The target is the endolytic transglycosylase MltG from an Actinomycetes bacterium: MLVIASMVEKEAIAPDERPKIAAVIYNRLHARMPLGIDATIRYALNVPGTQPLHQSQLANPTPYNTRLHAGLPPGPIANPGLASIQAAAHPAHVDYLYFVRKPDKVHHFFTASFAAFQAYASSHGF

The starting binder is a three-helix miniprotein of 72 residues: MSEEERKEFRKLLRKAKRARRRLIKIGGSKPGLRMLDDIVKFYKQAFAAEDKKKVNFLRTQLSLTATFILNQ

Predicted complex (target, then binder):
């Protein structure tokens, strides 16, 4: 499962969050929801992680755009380390569907609720 | 809100209604349907409050989600 591990590799910063990020990916796949992993768009368009994505980039029709295309991107978006591979093989047993990076730029806020996700994102201007 | 912004708002809500019908027809999951309904709810609330920052964010989320569903 290298594709999932590659997305975990690009999204995780804190080591203990890798299994939670993997869980979100699997939970969205099982629910047939968009994955919404913007690192896949950044990979396809060569946009550095330090730059915000513009609306045209978020709407780009690339097969890597996990906001627009169902399921996994066509291939890996990174060379995943062992920890990311292990997390993809052994995801956390949680019901989270959303995550957003906290102001510390290290940890994420995880939730199963769009309302909680939206409230957190709004109050922390990320 | 301007007349152009109101037209855009109504147009996207019509698209979201089409997406909702599509999602039900294809047997979409309860979490998927809840996500769409929540985005629509918050989009309406943000527009009524004239919160342009939230309107812009939620318009993007709703537009992309609706497009995803209609392409299923």
């Amino acid at each position: 499962m290298l594709v999932i591990a590659s997305m975990v590799e690009k999204e995780a910063i804190a080591p203990d969050e890798r299994p939670k990020i993997a869980a979100v990916i699997y939970n969205r796949l099982h629910a047939r929801m968009p994955l919404g992993i913007d690192a896949t768009i950044r990979y396809a368009l060569n946009v550095p992680g330090t730059q915000p994505l513009h609306q045209s980039q978020l709407a780009n029709p690339t097969p890597y755009n996990t906001r627009l295309h169902a399921g996994l991107p066509p291939g890996p978006i990174a060379n995943p380390g062992l920890a990311s591979i292990q997390a993809a093989a052994h995801p956390a047993h949680v019901d989270y569907l959303y995550f957003v990076r906290k102001p510390d730029k290290v940890h994420h806020f995880f939730t199963a609720s769009f309302a909680a996700f939206q409230a957190y994102a709004s109050s922390h201007g990320f | 809100m301007s007349e152009e912004e109101r037209k855009e708002f109504r147009k996207l809500l019509r698209k979201a209604k089409r997406a909702r019908r599509r999602l039900i027809k294809i047997g979409g999951s309860k979490p998927g349907l809840r996500m769409l309904d929540d985005i629509v709810k918050f989009y309406k609330q943000a527009f009524a409050a004239e919160d342009k920052k939230k309107v812009n964010f939620l318009r993007t989320q709703l537009s992309l989600t609706a497009t995803f569903i209609l392409n299923q």

The site on the target comprises A31 and the loop R32 to P34, a second loop from R67 to A70, strand residues L97 and Y98, and helical patches around Q55 and F114. Binder helix 2 and the loop before it run from target A31 toward F114, while helix 3 reaches across to target Q55 and the second loop. Every structure and outcome here is computed, and nothing has been measured. Each design is compared with the reference, the best design so far, initially the starting binder.

The first design changes P to A at position 31, D to E at 38 and F to P at 68. Binder P31 touches target A31, D38 touches target F114, and F68 lies among target M33, P34, L68, H69 and A70. Computed binding goes down sharply, and no reliable complex is predicted. Proline removes a broad ring and probably disturbs helix 3, though the other mutations may contribute.

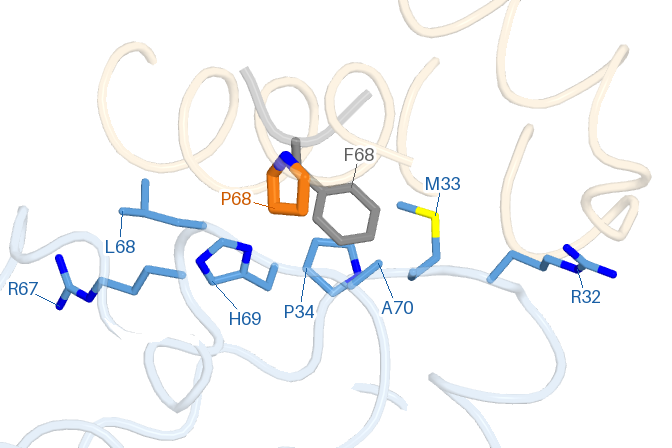
F (gray) to P (orange) at position 68, with target M33, P34, L68 and H69 in blue. The close-ups each come from a single predicted structure, whose polar contacts are dashed; the discussion ignores those that don't recur across predictions.

The next design changes K to L at position 54, T to I at 60 and F to L at 68. Binder K54 grazes target Q118 and S122, T60 hydrogen-bonds to target Q55, and F68 spans both target loops. The calculation strongly disfavors it and leaves its placement uncertain. Losing the hydroxyl, the ring or both could be responsible.

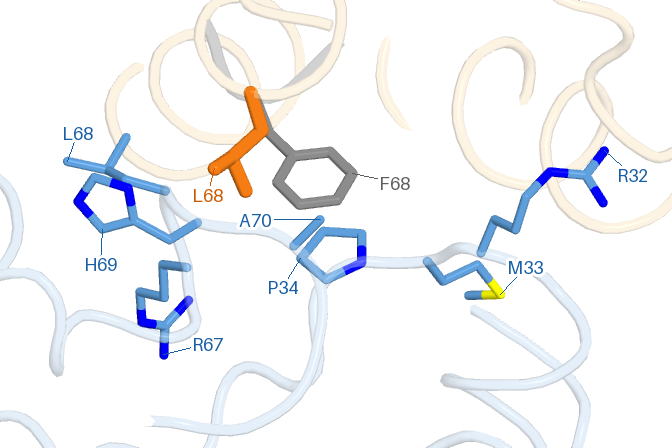
F to L at position 68, overlaid on the reference pose near target P34 and L68.

Another design changes G to L at position 32, M to V at 35 and Q to E at 72. Binder G32 and Q72 skim target M33 and A70 respectively, while M35 rests against target M33, P34 and Y98. Computed binding is about level, and the reference stays. Binder L32 now covers target M33 and P34 as V35 recedes, so one change may offset the other.

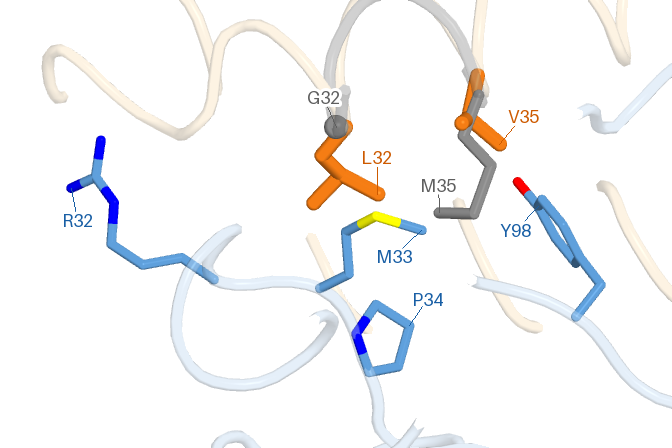
M to V at position 35 and G to L at 32, beside target M33, P34 and Y98.

Changing F to L at both positions 42 and 68 replaces the rings that meet target F114 and A115 and the two loops. This is expected to hurt greatly, and no dependable binding mode emerges. Leucine is still hydrophobic, so size or flatness probably matters at one position at least.

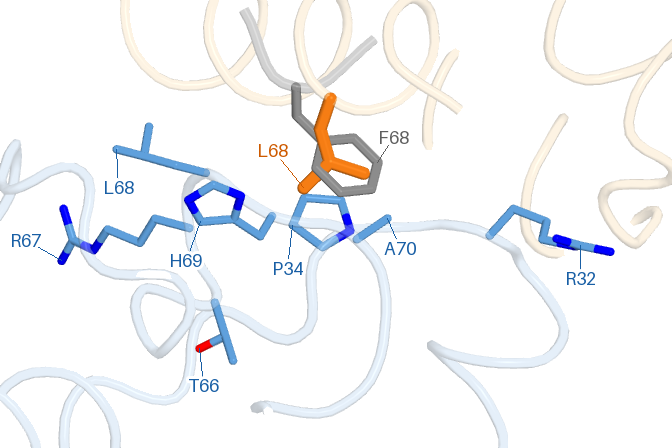
F to L at position 68, near target P34, L68 and H69.

In the binder's loop, a design changes G to T at position 27, G to A at 28 and S to G at 29. The G27 backbone hydrogen-bonds to target R32, G28 brushes that residue, and S29 bonds to the backbone of target A31. The result is far inferior by the score, with no trustworthy pose. The serine hydroxyl is gone, and the turn may need backbone angles that favor glycine.

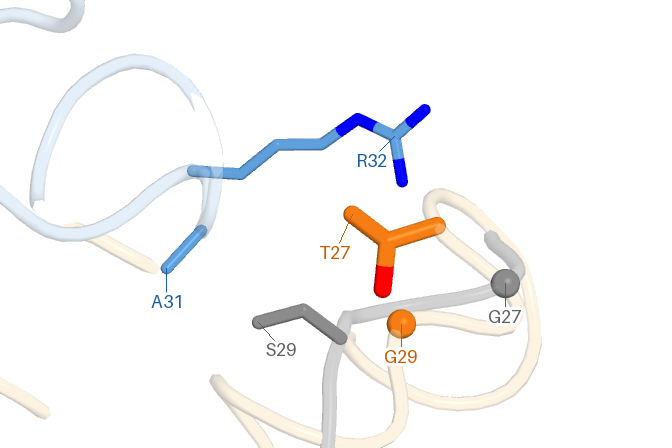
S to G at position 29 and G to T at 27, with target A31 and R32.

The following design changes D to L at position 38, L to M at 58 and F to L at 68. The first two original residues touch target F114, and the third touches both target loops. It is expected to be a much weaker binder and cannot be placed reliably. The recurring mutation at 68 is the leading suspect.

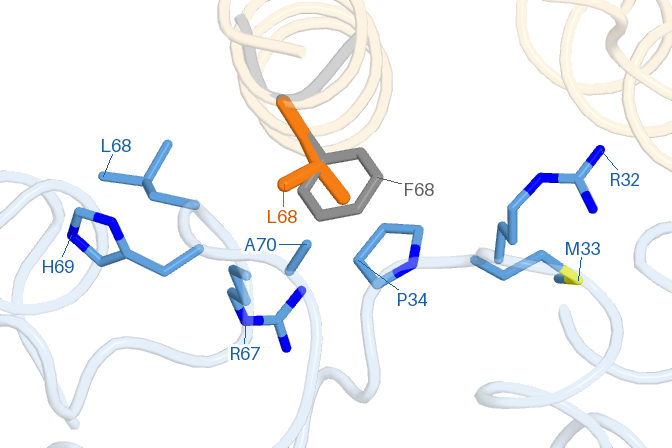
F to L at position 68, superposed on the reference pose beside target M33, P34 and A70.

Next come S to M at position 29, T to N at 67 and F to L at 68, replacing residues that contact target A31, target L68 and the loop pair respectively. Computed binding falls steeply, leaving the pose unresolved. Weakening a hydrogen bond and nonpolar packing together may explain this.

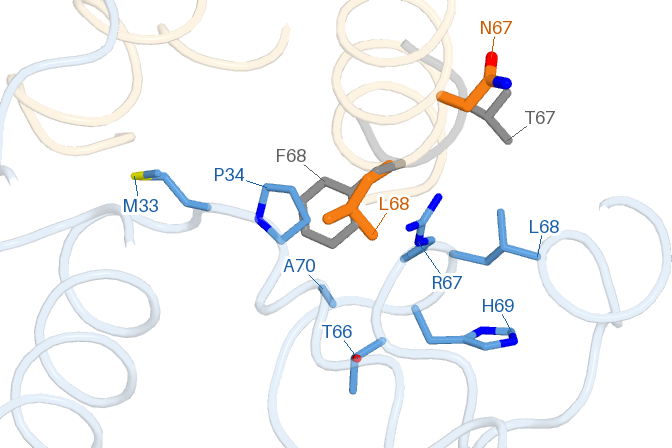
F to L at position 68 and T to N at 67, by target P34, R67 and L68.

A further design changes G to Q at position 32 and Q to E at 61. Binder G32 hardly reaches target M33, and Q61 hydrogen-bonds to target R67. The calculation favors the pair, and this becomes the reference. Binder Q32 bonds to the backbone of target R32 and leans on M33, while E61 forms a salt bridge with target R67. Either the added reach or the complementary charge could supply the gain.

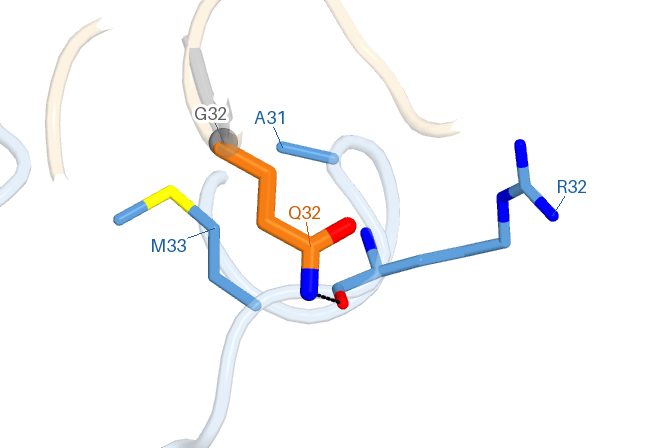
G to Q at position 32, with target A31, R32 and M33.

The next mutations are I to F at position 39, F to M at 42 and N to Y at 56. Binder I39 and F42 meet target F114, F42 also meets A115, and N56 has no steady partner. The design is far inferior by the score. Although Y56 bonds to target Q55 and F39 still touches target F114, binder M42 shifts to target Q118 and binder L58 loses F114. Disturbed packing around that ring is the likely cost.

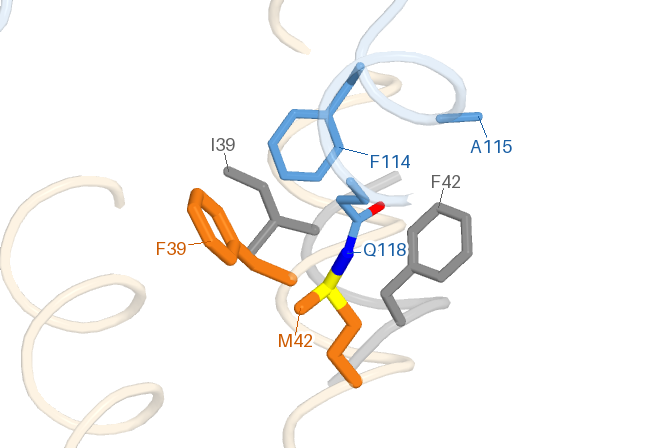
F to M at position 42 and I to F at 39, near target F114, A115 and Q118.

Another design changes L to V at position 64 and F to K at 68. Binder L64 nestles among target L58, A59, R67 and L68, one helical turn from the ring that spans the loops. Computed binding drops greatly, with no reliable pose. Valine may be too short, and lysine probably brings charge into largely nonpolar surroundings.

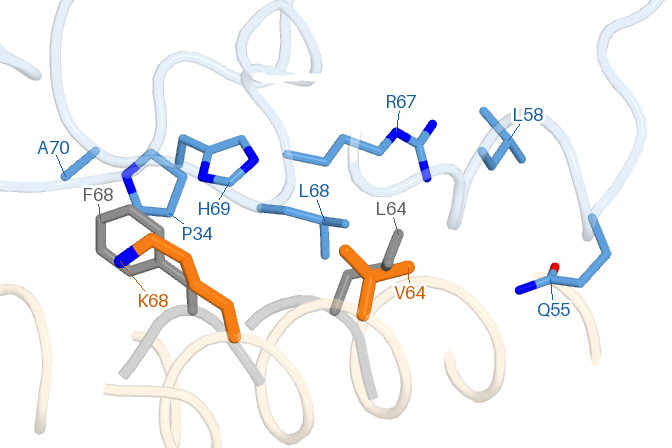
F to K at position 68 and L to V at 64, with target P34, L58, R67 and L68.

Three rings then change: F to Y at position 42, F to L at 57 and F to V at 68. Binder F42 sits by target F114, F57 grazes target F117, Q118 and F126, and F68 meets the loops. The design is strongly disfavored and its placement is uncertain. Valine probably cannot fill the space of F68, though its effect is not isolated.

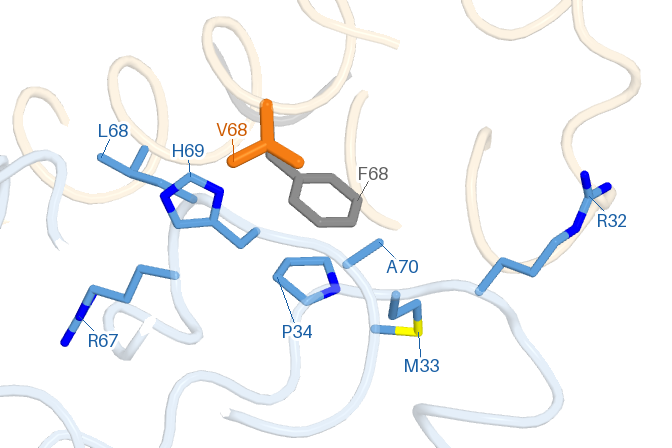
F to V at position 68, overlaid on the reference pose near target P34, L68 and H69.

The next design changes Q to T at position 32, E to R at 61 and F to L at 68. The old residues engage the backbone of target R32, the charge of target R67 and both loops. A much weaker binder is expected, and no convincing complex forms in the prediction. Besides the loss of the ring, binder R61 may repel target R67.

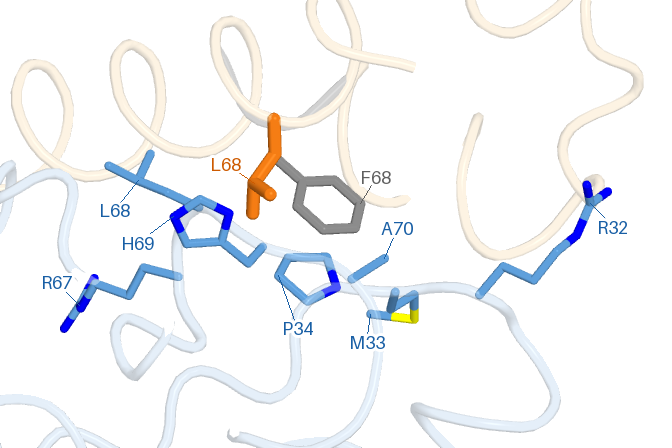
F to L at position 68, laid onto the reference pose beside target P34, R67 and L68.

Tyrosine then enters three times: F to Y at position 9, M to Y at 35 and T to Y at 65. Of the old residues only M35 has steady contacts, with target M33, P34 and Y98. Computed binding goes up, and all three mutations join the reference. Binder Y35 spans target M33, Y98 and F114, Y65 covers target P34, and Y9 makes no lasting contact. Binder K53 also gains a hydrogen bond to the backbone of target G125. Broader packing plausibly accounts for the improvement.

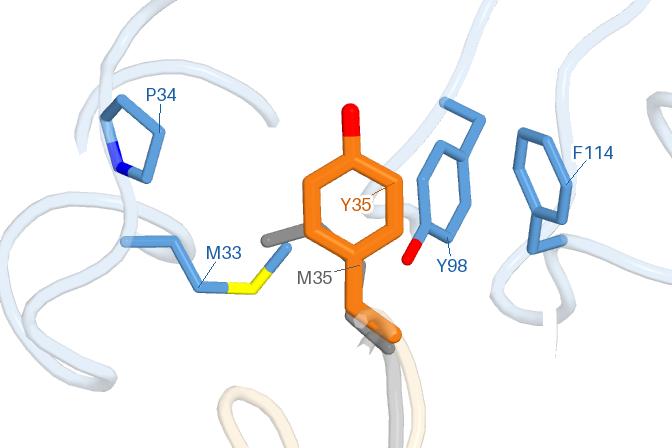
M to Y at position 35, among target M33, P34, Y98 and F114.

The following design changes Y to F at position 35, which touches target M33, Y98 and F114, and K to E at 52, which has no regular partner. Computed binding is essentially unchanged, and the reference stands. Binder F35 keeps the same neighbors, suggesting that the hydroxyl is dispensable. The bond from binder K53 disappears without evident cost.

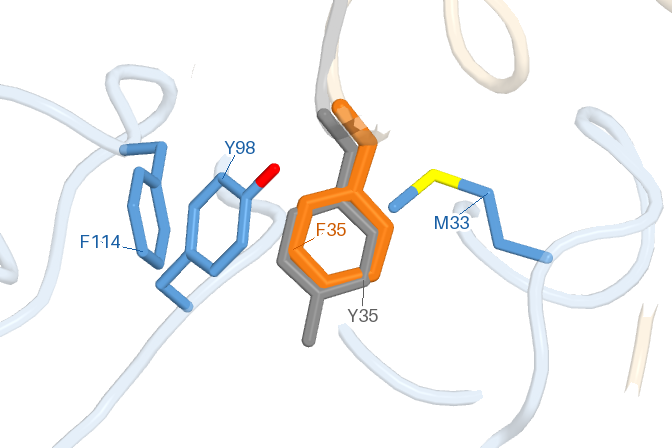
Y to F at position 35, with target M33, Y98 and F114.

Next are I to L at position 39, K to S at 54 and T to I at 67. Binder I39 touches target F114, K54 skims target Q118 and S122, and T67 rests on target L68. The design is superior by the score and becomes the reference. Its partners are unchanged, so contacts alone do not explain the gain, though isoleucine may suit the target leucine better than polar threonine does.

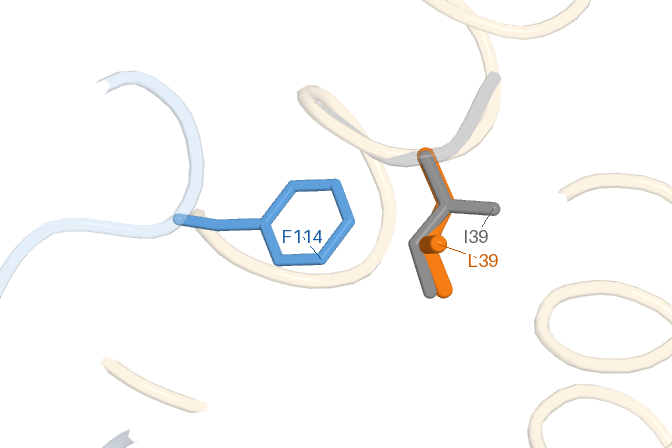
I to L at position 39, beside target F114.

Another design changes Y to Q at position 35, L to I at 39 and Y to S at 65. Binder Y35 meets target M33, Y98 and F114, L39 meets target F114, and Y65 meets target P34. The calculation finds little difference, and the reference is kept. Binder S65 loses contact, but Q35 hydrogen-bonds to target Y98, which may compensate for reduced packing.

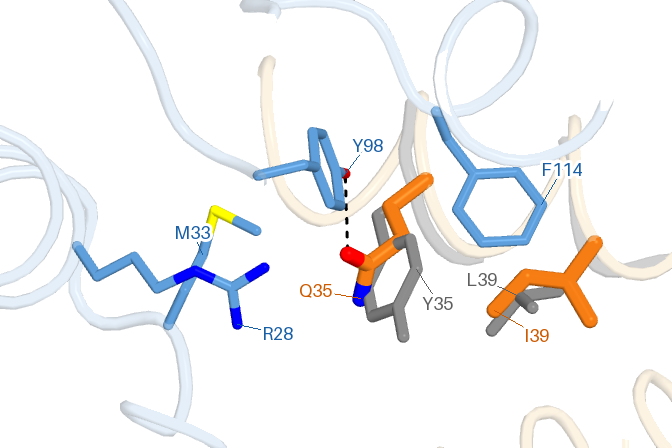
Y to Q at position 35 and L to I at 39, near target M33, Y98 and F114.

A further design changes P to Y at position 31, Y to F at 35 and F to Y at 42. Binder P31 touches target A31, Y35 spans target M33, Y98 and F114, and F42 meets target F114, A115 and Q118. The mutations are expected to hurt and are not kept. These contacts all persist and Y31 adds target M33, so the cause is unclear. Since F35 was tolerated earlier, position 31 or 42 is the likelier source.

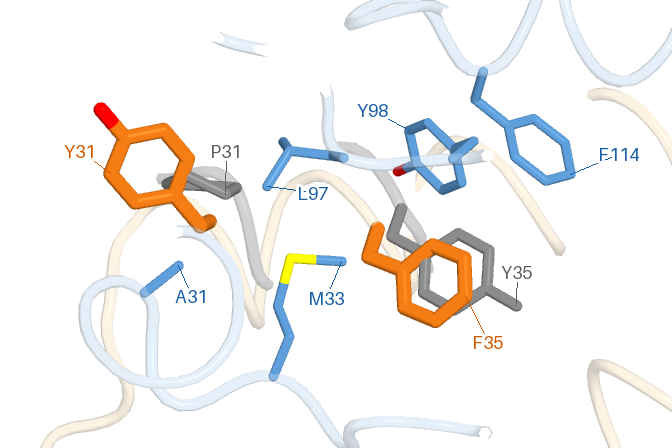
Y to F at position 35 and P to Y at 31, with target A31, M33, Y98 and F114.

The best design overall carries Y9, Q32, Y35, L39, S54, E61, Y65 and I67, and is predicted to be a far stronger binder than the start: MSEEERKEYRKLLRKAKRARRRLIKIGGSKPQLRYLDDLVKFYKQAFAAEDKKSVNFLRTELSLYAIFILNQ

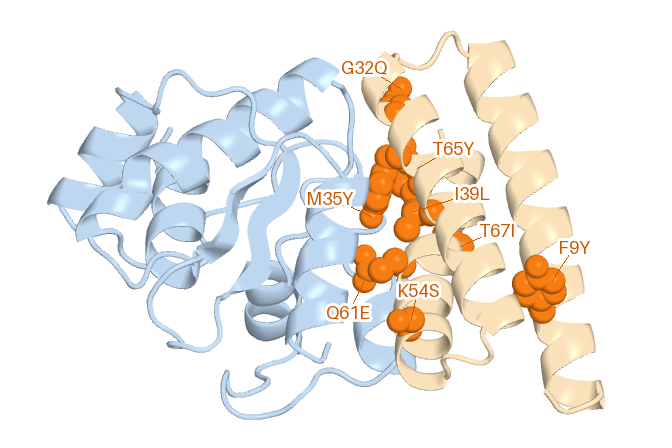
The final complex, with the target pale blue, the binder pale orange and side chains that differ from the start as orange spheres.

The predictions favor a binder with two hydrophobic clusters. In one, binder L64 and F68, flanked by Y65 and I67, cover target P34 and the loop around target L68. Every design that replaces F68 fares far worse, although none changes it alone. In the other, binder F42 and aliphatic residues at 39 and 58 surround target F114.

The favored polar contacts are a glycine-rich binder loop with S29 against target A31 and R32, a glutamine at binder position 32, a hydroxyl at 60 for target Q55, and an acid at 61 opposite target R67. Binder position 35 is more permissive, accepting an aromatic ring or, alongside other mutations, glutamine or valine. The calculations disfavor combinations that replace the phenylalanine at 42 or 68, shorten binder L64, remodel the glycine-rich loop or set a positive charge against target R67.